# Reading the interface of a minibinder against a DUF302 protein

The target is a DUF302 domain-containing protein from Halobacteria.

Target sequence: MPADSDSTFEEPFADIGARETYLETGHEDAVERVRAAFTDAGFGIPTEFAPSENIREHTGEELPPTRVVGIGNPHAGKIVAEQTSGDAATLFPCNVVVQQVGEETQRVYHVSLPKVLERVDLAPSDPESSEAWQEALDIAGSGVAEAFETLNASEVAAADAPAPADD

Starting binder sequence: SKSENIRQIDFLIRVLDEAPDDPALAGQRRFYRKILVKLKESLENGTGLSEQEISVLLEYLAPIILAQH

Backbone model:
């Protein structure tokens, strides 16, 4: 049973920054809401892909509508490029995946690949690089959290909107 | 499962290795490949990320890798 909040991945996956939420809407509307939430949180969207045809070519399976929204925070990306390598900076546009899981239900999910790099000992270890790396994680992580909170709030508000009660 | 996750990792590594050369994607491919190798080591050695964490991560990475390669 899907949850209406981002807490679905809370405790067991906090160390990799996994987040998900479900939007009760059509696929293209969900993608538009994701674009809005992430741009409002300070991300750019340099790329988007709809991988269903490529997935069919590689796997032979038809997949439900899926969209990869490449989000980027230029401040975090610059920090990583300067302190680690240009390769790692490509992980700061982080991708958000929107996947149709029911006719009017879209799964939006994201994993923090920089946090994964820490878990597998691929992140910088010298003190100055590590400090800069943590700053980049905080910048990007705060933005992702804000975007998911926006998506969650709009779903909860739509589902449980009380009559306006102005105090 | 462990063996299904290993098969998926090997598949994604193959996708990255067989993709046509593209300088704009080369850095990303190298990092995805490094991550996938580490995930496989973690499963084989029983260290680092849990099997469930790896499953979630592969569910995320697969469409991204397949979208661009």
């Amino acid at each position: 049973m899907p949850a209406d909040s981002d807490s679905t991945f809370e405790e067991p996956f906090a160390d990799i920054g996994a987040r998900e939420t479900y939007l009760e809407t059509g696929h293209e509307d969900a993608v538009e809401r994701v674009r809005a939430a992430f741009t409002d949180a300070g991300f750019g969207i340099p790329t988007e892909f709809a991988p269903s045809e490529n997935i069919r070519e590689h796997t032979g399976e038809e997949l439900p509508p899926t969209r990869v929204v490449g989000i980027g925070n230029p401040h975090a990306g610059k920090i990583v490029a300067e302190q680690t390598s240009g390769d790692a900076a490509t992980l700061f546009p982080c991708n958000v995946v929107v996947q149709q899981v029911g006719e009017e239900t879209q799964r939006v999910y994201h994993v923090s690949l920089p946090k994964v790099l820490e878990r597998v000992d691929l992140a910088p270890s010298d003190p100055e690089s590590s400090e800069a790396w943590q700053e980049a994680l905080d910048i990007a992580g705060s933005g992702v959290a804000e975007a998911f909170e926006t998506l969650n709030a709009s779903e909860v508000a739509a589902a449980d909107a009380p009559a306006p009660a102005d105090d | 499962s462990k063996s299904e996750n290993i098969r998926q990792i090997d598949f994604l590594i193959r996708v990255l290795d067989e993709a046509p050369d593209d300088p704009a994607l080369a850095g990303q491919r190298r990092f995805y490949r490094k991550i996938l190798v580490k995930l496989k080591e973690s499963l084989e050695n029983g260290t680092g990320l849990s099997e469930q964490e790896i499953s979630v991560l592969l569910e995320y990475l697969a469409p991204i890798i397949l979208a661009q390669h």

All structures and binding effects here are computed, not measured.

## Nonpolar contacts on helices 2 and 3

Where Phe31Ile is made, the binder's predicted affinity climbs. Phe31, on binder helix 2, rests against target Asp87, Ala88, Leu91 and Leu117, and isoleucine keeps all of these but Ala88. A compact nonpolar side chain probably fits this patch more comfortably than a ring. This mutant becomes the parent, the best design so far and the base for further mutations.

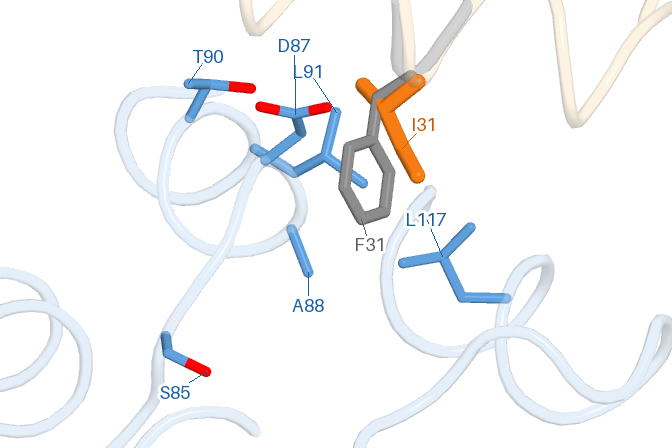
Phe31Ile, with the old side chain in gray, the new one in orange, and target residues including Asp87, Ala88, Leu91 and Leu117 in blue. These views use one predicted model apiece and draw its polar contacts as dashes; the text goes by what most predictions agree on, which may be fewer bonds.

The computed affinity conferred by Leu57Val exceeds that of the parent. On helix 3, leucine lies against target Val111 and Val116, whereas valine only grazes these two, Ile16 and Leu113. Binder Val56 also gains contact with target Ile16. Lighter contact does not itself explain a gain, though valine's shape may let the helix settle better. Val57 is carried forward.

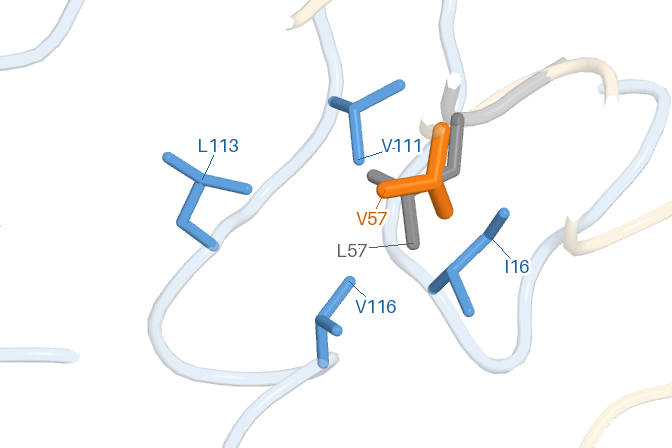
Leu57Val among target Ile16, Val111, Leu113 and Val116.

In the presence of Arg30Lys and Leu39Trp, both on helix 2, modelled binding appears greatly diminished. Lysine loses the salt bridge that arginine makes with target Asp87. Leu39 only brushes target Val120, while the much larger tryptophan presses against Val116, and binder Val56 loses target Ile16. Either the lost bridge or the added bulk could be responsible, and neither mutation is kept.

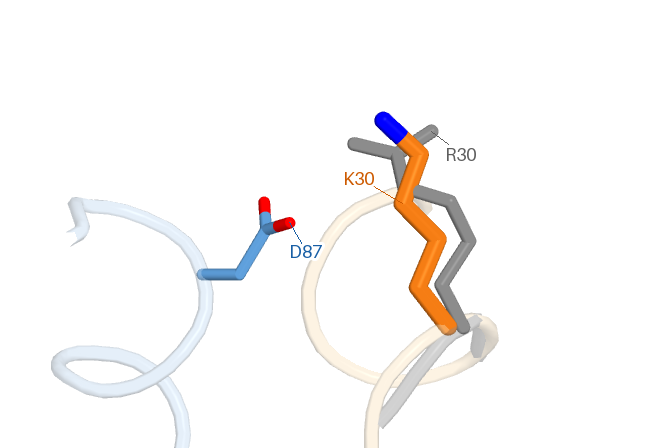
Arg30Lys beside target Asp87.

Gly27Ser with Pro63Leu seems not to matter for predicted binding. Ser27, on helix 2, adds a hydrogen bond to target Asp87, and Leu63, on helix 3, reaches target Tyr109 as well as Val97. However, binder Glu59 loses its backbone hydrogen bond to Tyr109, and binder Ile64 loses Val97. Gains and losses may cancel, and the parent stays.

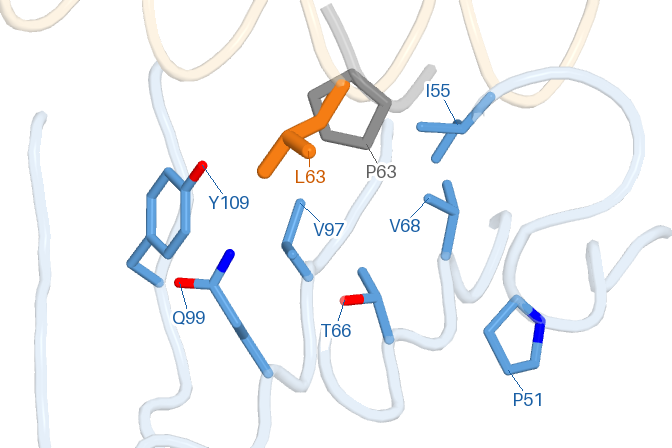
Pro63Leu with nearby target residues, including Val97 and Tyr109.

The Ile35Tyr change is predicted to hurt binding badly. Ile35, on helix 2, sits against target Leu117. Tyrosine also reaches Leu91, Leu113 and Val116 and hydrogen-bonds to the Leu113 backbone, but binder Ile31 loses its own contact with Leu117. The large ring plausibly disturbs the fit of its neighbours, so a longer list of contacts need not mean a better interface. Ile35 stays.

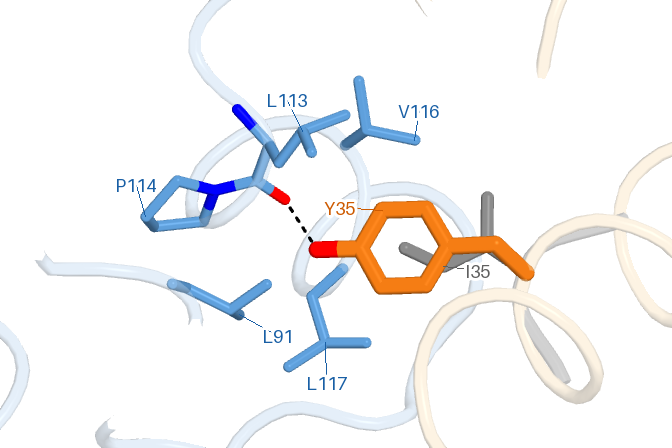
Ile35Tyr among target Leu91, Leu113, Val116 and Leu117.

## Along the face of helix 3

Val56Met with Glu59Ile registers as a possible neutral change in computed affinity. Methionine keeps valine's contacts with target Phe13 and Ile16 and extends to Tyr109 and Val111. Ile59 retains the backbone hydrogen bond to Tyr109 and leans on that residue, but gives up the salt bridge to target Arg107. Extra nonpolar contact may offset the lost charge pair. The parent is unchanged.

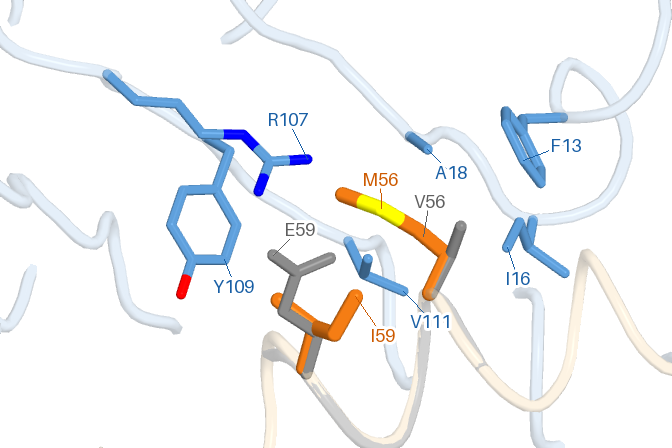
Val56Met and Glu59Ile with target Phe13, Ile16, Arg107, Tyr109 and Val111.

Where Glu53Trp is made, predicted affinity is preserved. Glutamate touches target Phe13 and Ile16 and forms a salt bridge with Arg119, but it also lies near the like charge of Asp15. Tryptophan lies against Phe13, Ile16 and Arg119 and hydrogen-bonds to Asp15. That bond and the relief of repulsion may make up for the bridge. The parent keeps Glu53.

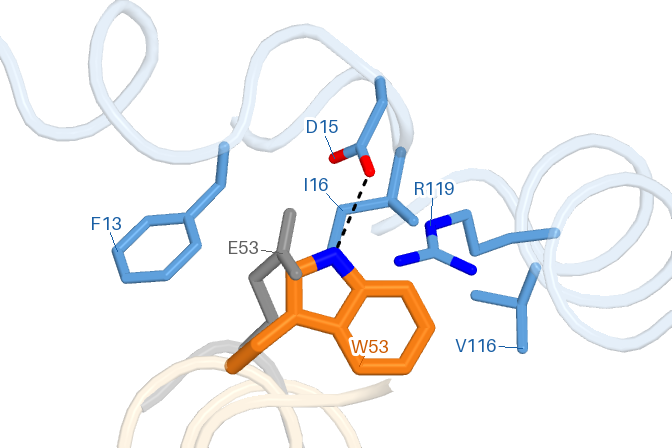
Glu53Trp with target Phe13, Asp15, Ile16 and Arg119.

The modelled affinity conferred by Val57Ile roughly equals that of the parent. Isoleucine makes firmer contact with target Ile16 and Val116, to no evident benefit. Valine and isoleucine both branch at the beta carbon and leucine does not, which suggests that shape matters more than size here. Val57 remains.

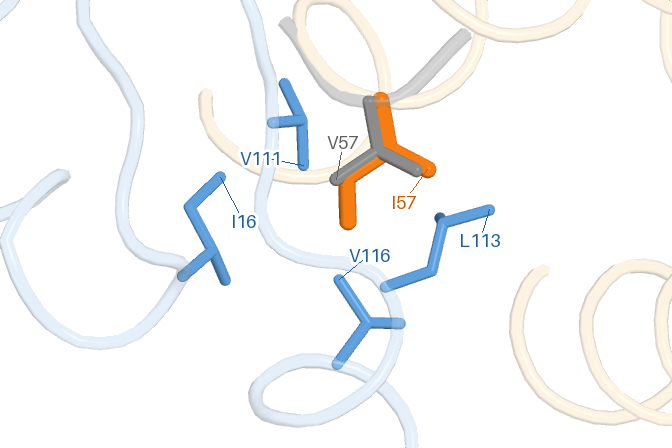
Val57Ile among target Ile16, Val111, Leu113 and Val116.

## Around target Leu113 and Leu117

In the presence of Leu61Gln and His69Gln, predicted binding appears enhanced. Gln61, on helix 3, touches target Leu113 as leucine does, and residue 69, at the binder's end, has no lasting target contact in either form. The contacts do not explain the gain, and neither mutation can be credited alone. Both pass into the new parent.

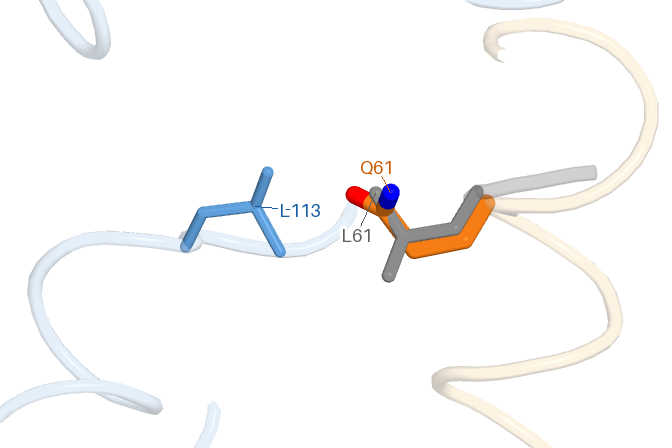
Leu61Gln beside target Leu113.

Ile31Lys with Gln61Phe seems to hurt binding in the model. Lys31 stays against target Asp87 and Leu91 but loses Leu117, while Phe61 keeps the Leu113 contact. Nearby, binder Gln28 loses its hydrogen bond to the backbone of target Thr90, and binder Tyr32 loses Leu91. A charged group may be a poor match for these leucines, although Phe61 could also contribute. Both mutations are dropped.

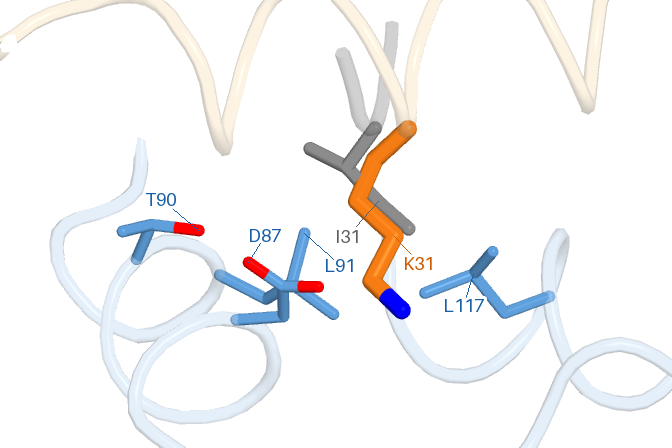
Ile31Lys with target Asp87, Thr90, Leu91 and Leu117.

## The target's strands, Asp87 and the Phe13 loop

The Ile64Val change is neutral for predicted binding. From helix 3, isoleucine spans the target strand residues Val68, Asn95 and Val97, while the shorter valine reaches only Asn95. Binder Tyr60 also loses its hydrogen bond to the backbone of target Val111. The site apparently tolerates a little trimming, but the parent retains Ile64.

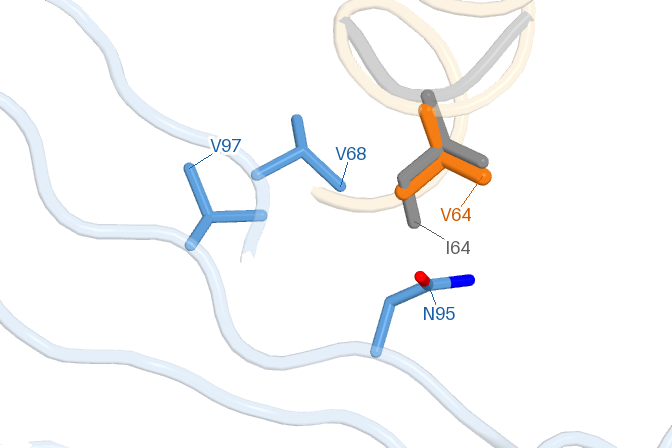
Ile64Val with target Val68, Asn95 and Val97.

Arg30Gly comes out as possibly making no difference to computed affinity. Glycine loses the salt bridge to target Asp87 and makes no stable contact in its place, so the bridge looks dispensable. By inference, Leu39Trp is the likelier cause of the large loss seen when it accompanies Arg30Lys, though it is never tested alone. Arg30 is retained.

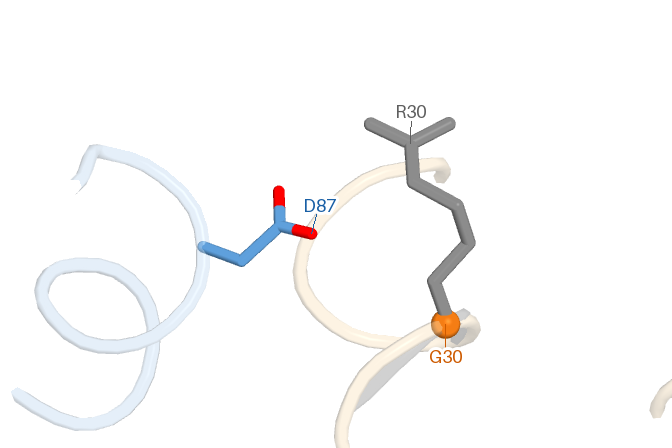
Arg30Gly beside target Asp87.

Where Gln52Glu is made, expected affinity holds steady. On helix 3, both side chains rest against target Phe13. They are nearly the same shape, and the added negative charge seems to count for little. The parent keeps Gln52.

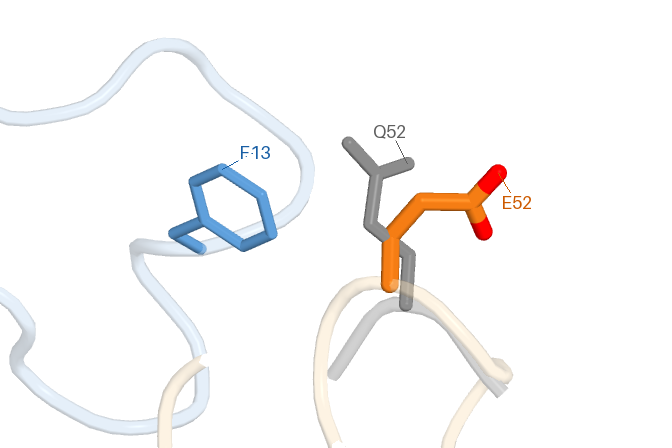
Gln52Glu beside target Phe13.

The predicted affinity conferred by Glu53Phe trails that of the parent. Like tryptophan, phenylalanine touches target Phe13, Ile16 and Arg119 and forfeits the salt bridge, but its ring cannot hydrogen-bond to Asp15. The two aromatic mutants have different parents, yet together they suggest that this position benefits from a polar interaction alongside its packing. Glu53 stays.

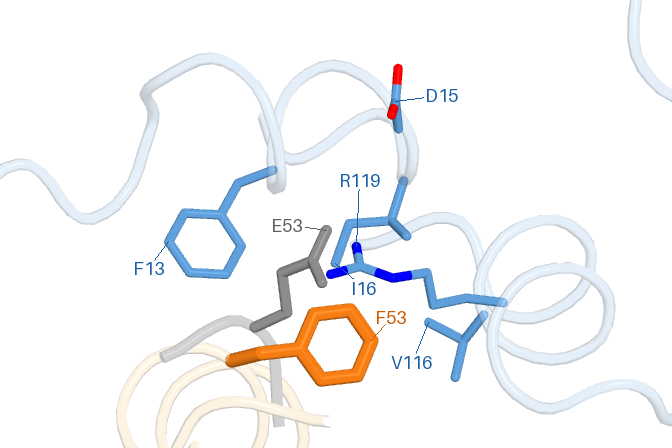
Glu53Phe with target Phe13, Asp15, Ile16 and Arg119.

## Helix 2 against the target's helices

In the presence of Ile31Asn and Lys38Trp, computed binding appears sharply diminished. Asn31 hydrogen-bonds to target Thr90 and the Asp87 backbone but, like Lys31, loses Leu117. Trp38 keeps lysine's contact with target Val120 and loses Leu122, and binder Gln28 again loses its bond to Thr90. The new hydrogen bonds may not repay the lost nonpolar contacts, but the effects of the two mutations cannot be separated. Neither is kept.

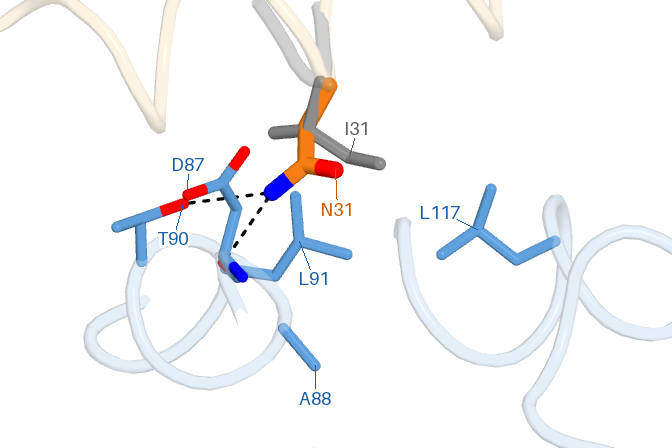
Ile31Asn with target Asp87, Thr90, Leu91 and Leu117.

Ile35Tyr with Glu59Trp seems to hurt predicted binding. Tyr35 touches target Leu113 in addition to Leu117, while binder Tyr32 and Gln61 both lose Leu113. On helix 3, Trp59 lies against target Arg107 but loses the salt bridge to it and the backbone hydrogen bond to Tyr109. Tyrosine may again be displacing its neighbours, although the share due to Trp59 is unknown. The parent stands.

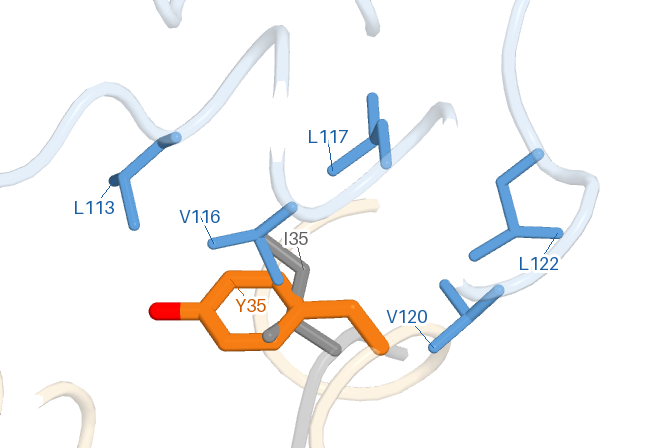
Ile35Tyr with target Leu113, Val116, Leu117, Val120 and Leu122.

## The interface as a whole

The best design carries Phe31Ile, Leu57Val, Leu61Gln and His69Gln, and in the predictions it ranks far above the start, with a confidently modelled interface.

Its sequence is: SKSENIRQIDFLIRVLDEAPDDPALAGQRRIYRKILVKLKESLENGTGLSEQEISVVLEYQAPIILAQQ

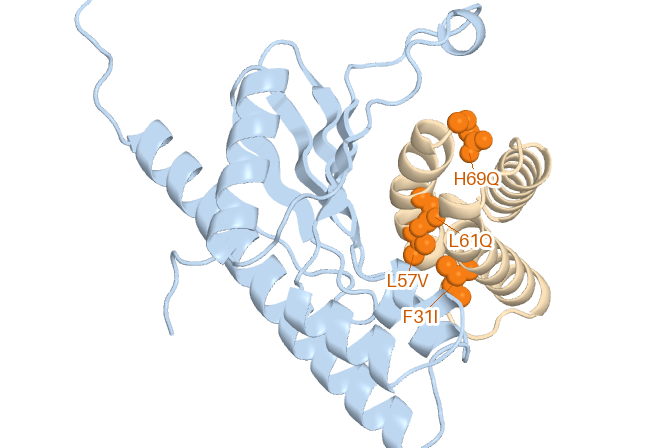
The whole final complex, with the target in pale blue, the binder in pale orange and the side chains that differ from the start as orange spheres.

On binder helix 2, the predictions favor compact nonpolar side chains, with isoleucines at 31 and 35 against target Leu117. They disfavor phenylalanine at 31 and tyrosine at 35. Lysine or asparagine at 31 and tryptophan at 38 or 39 also look risky, though that evidence comes only from double mutants.

On helix 3, Tyr60 lies across target Asn95, Val97, Tyr109, His110, Val111 and Leu113 and hydrogen-bonds to the target backbone. It looks like the central anchor, but no mutant tests it. Around it, the predictions favor a beta-branched residue at 57, glutamines at 61 and 69 taken as a pair, and a side chain at 53 that makes a polar interaction with target Arg119 or Asp15.

Binder positions 30, 52 and 64 are more forgiving, accepting glycine, glutamate and valine respectively. Overall, the predictions favor side chains that fit the target's nonpolar surface without displacing their neighbours, and they give no reward for simply adding bulk or contacts.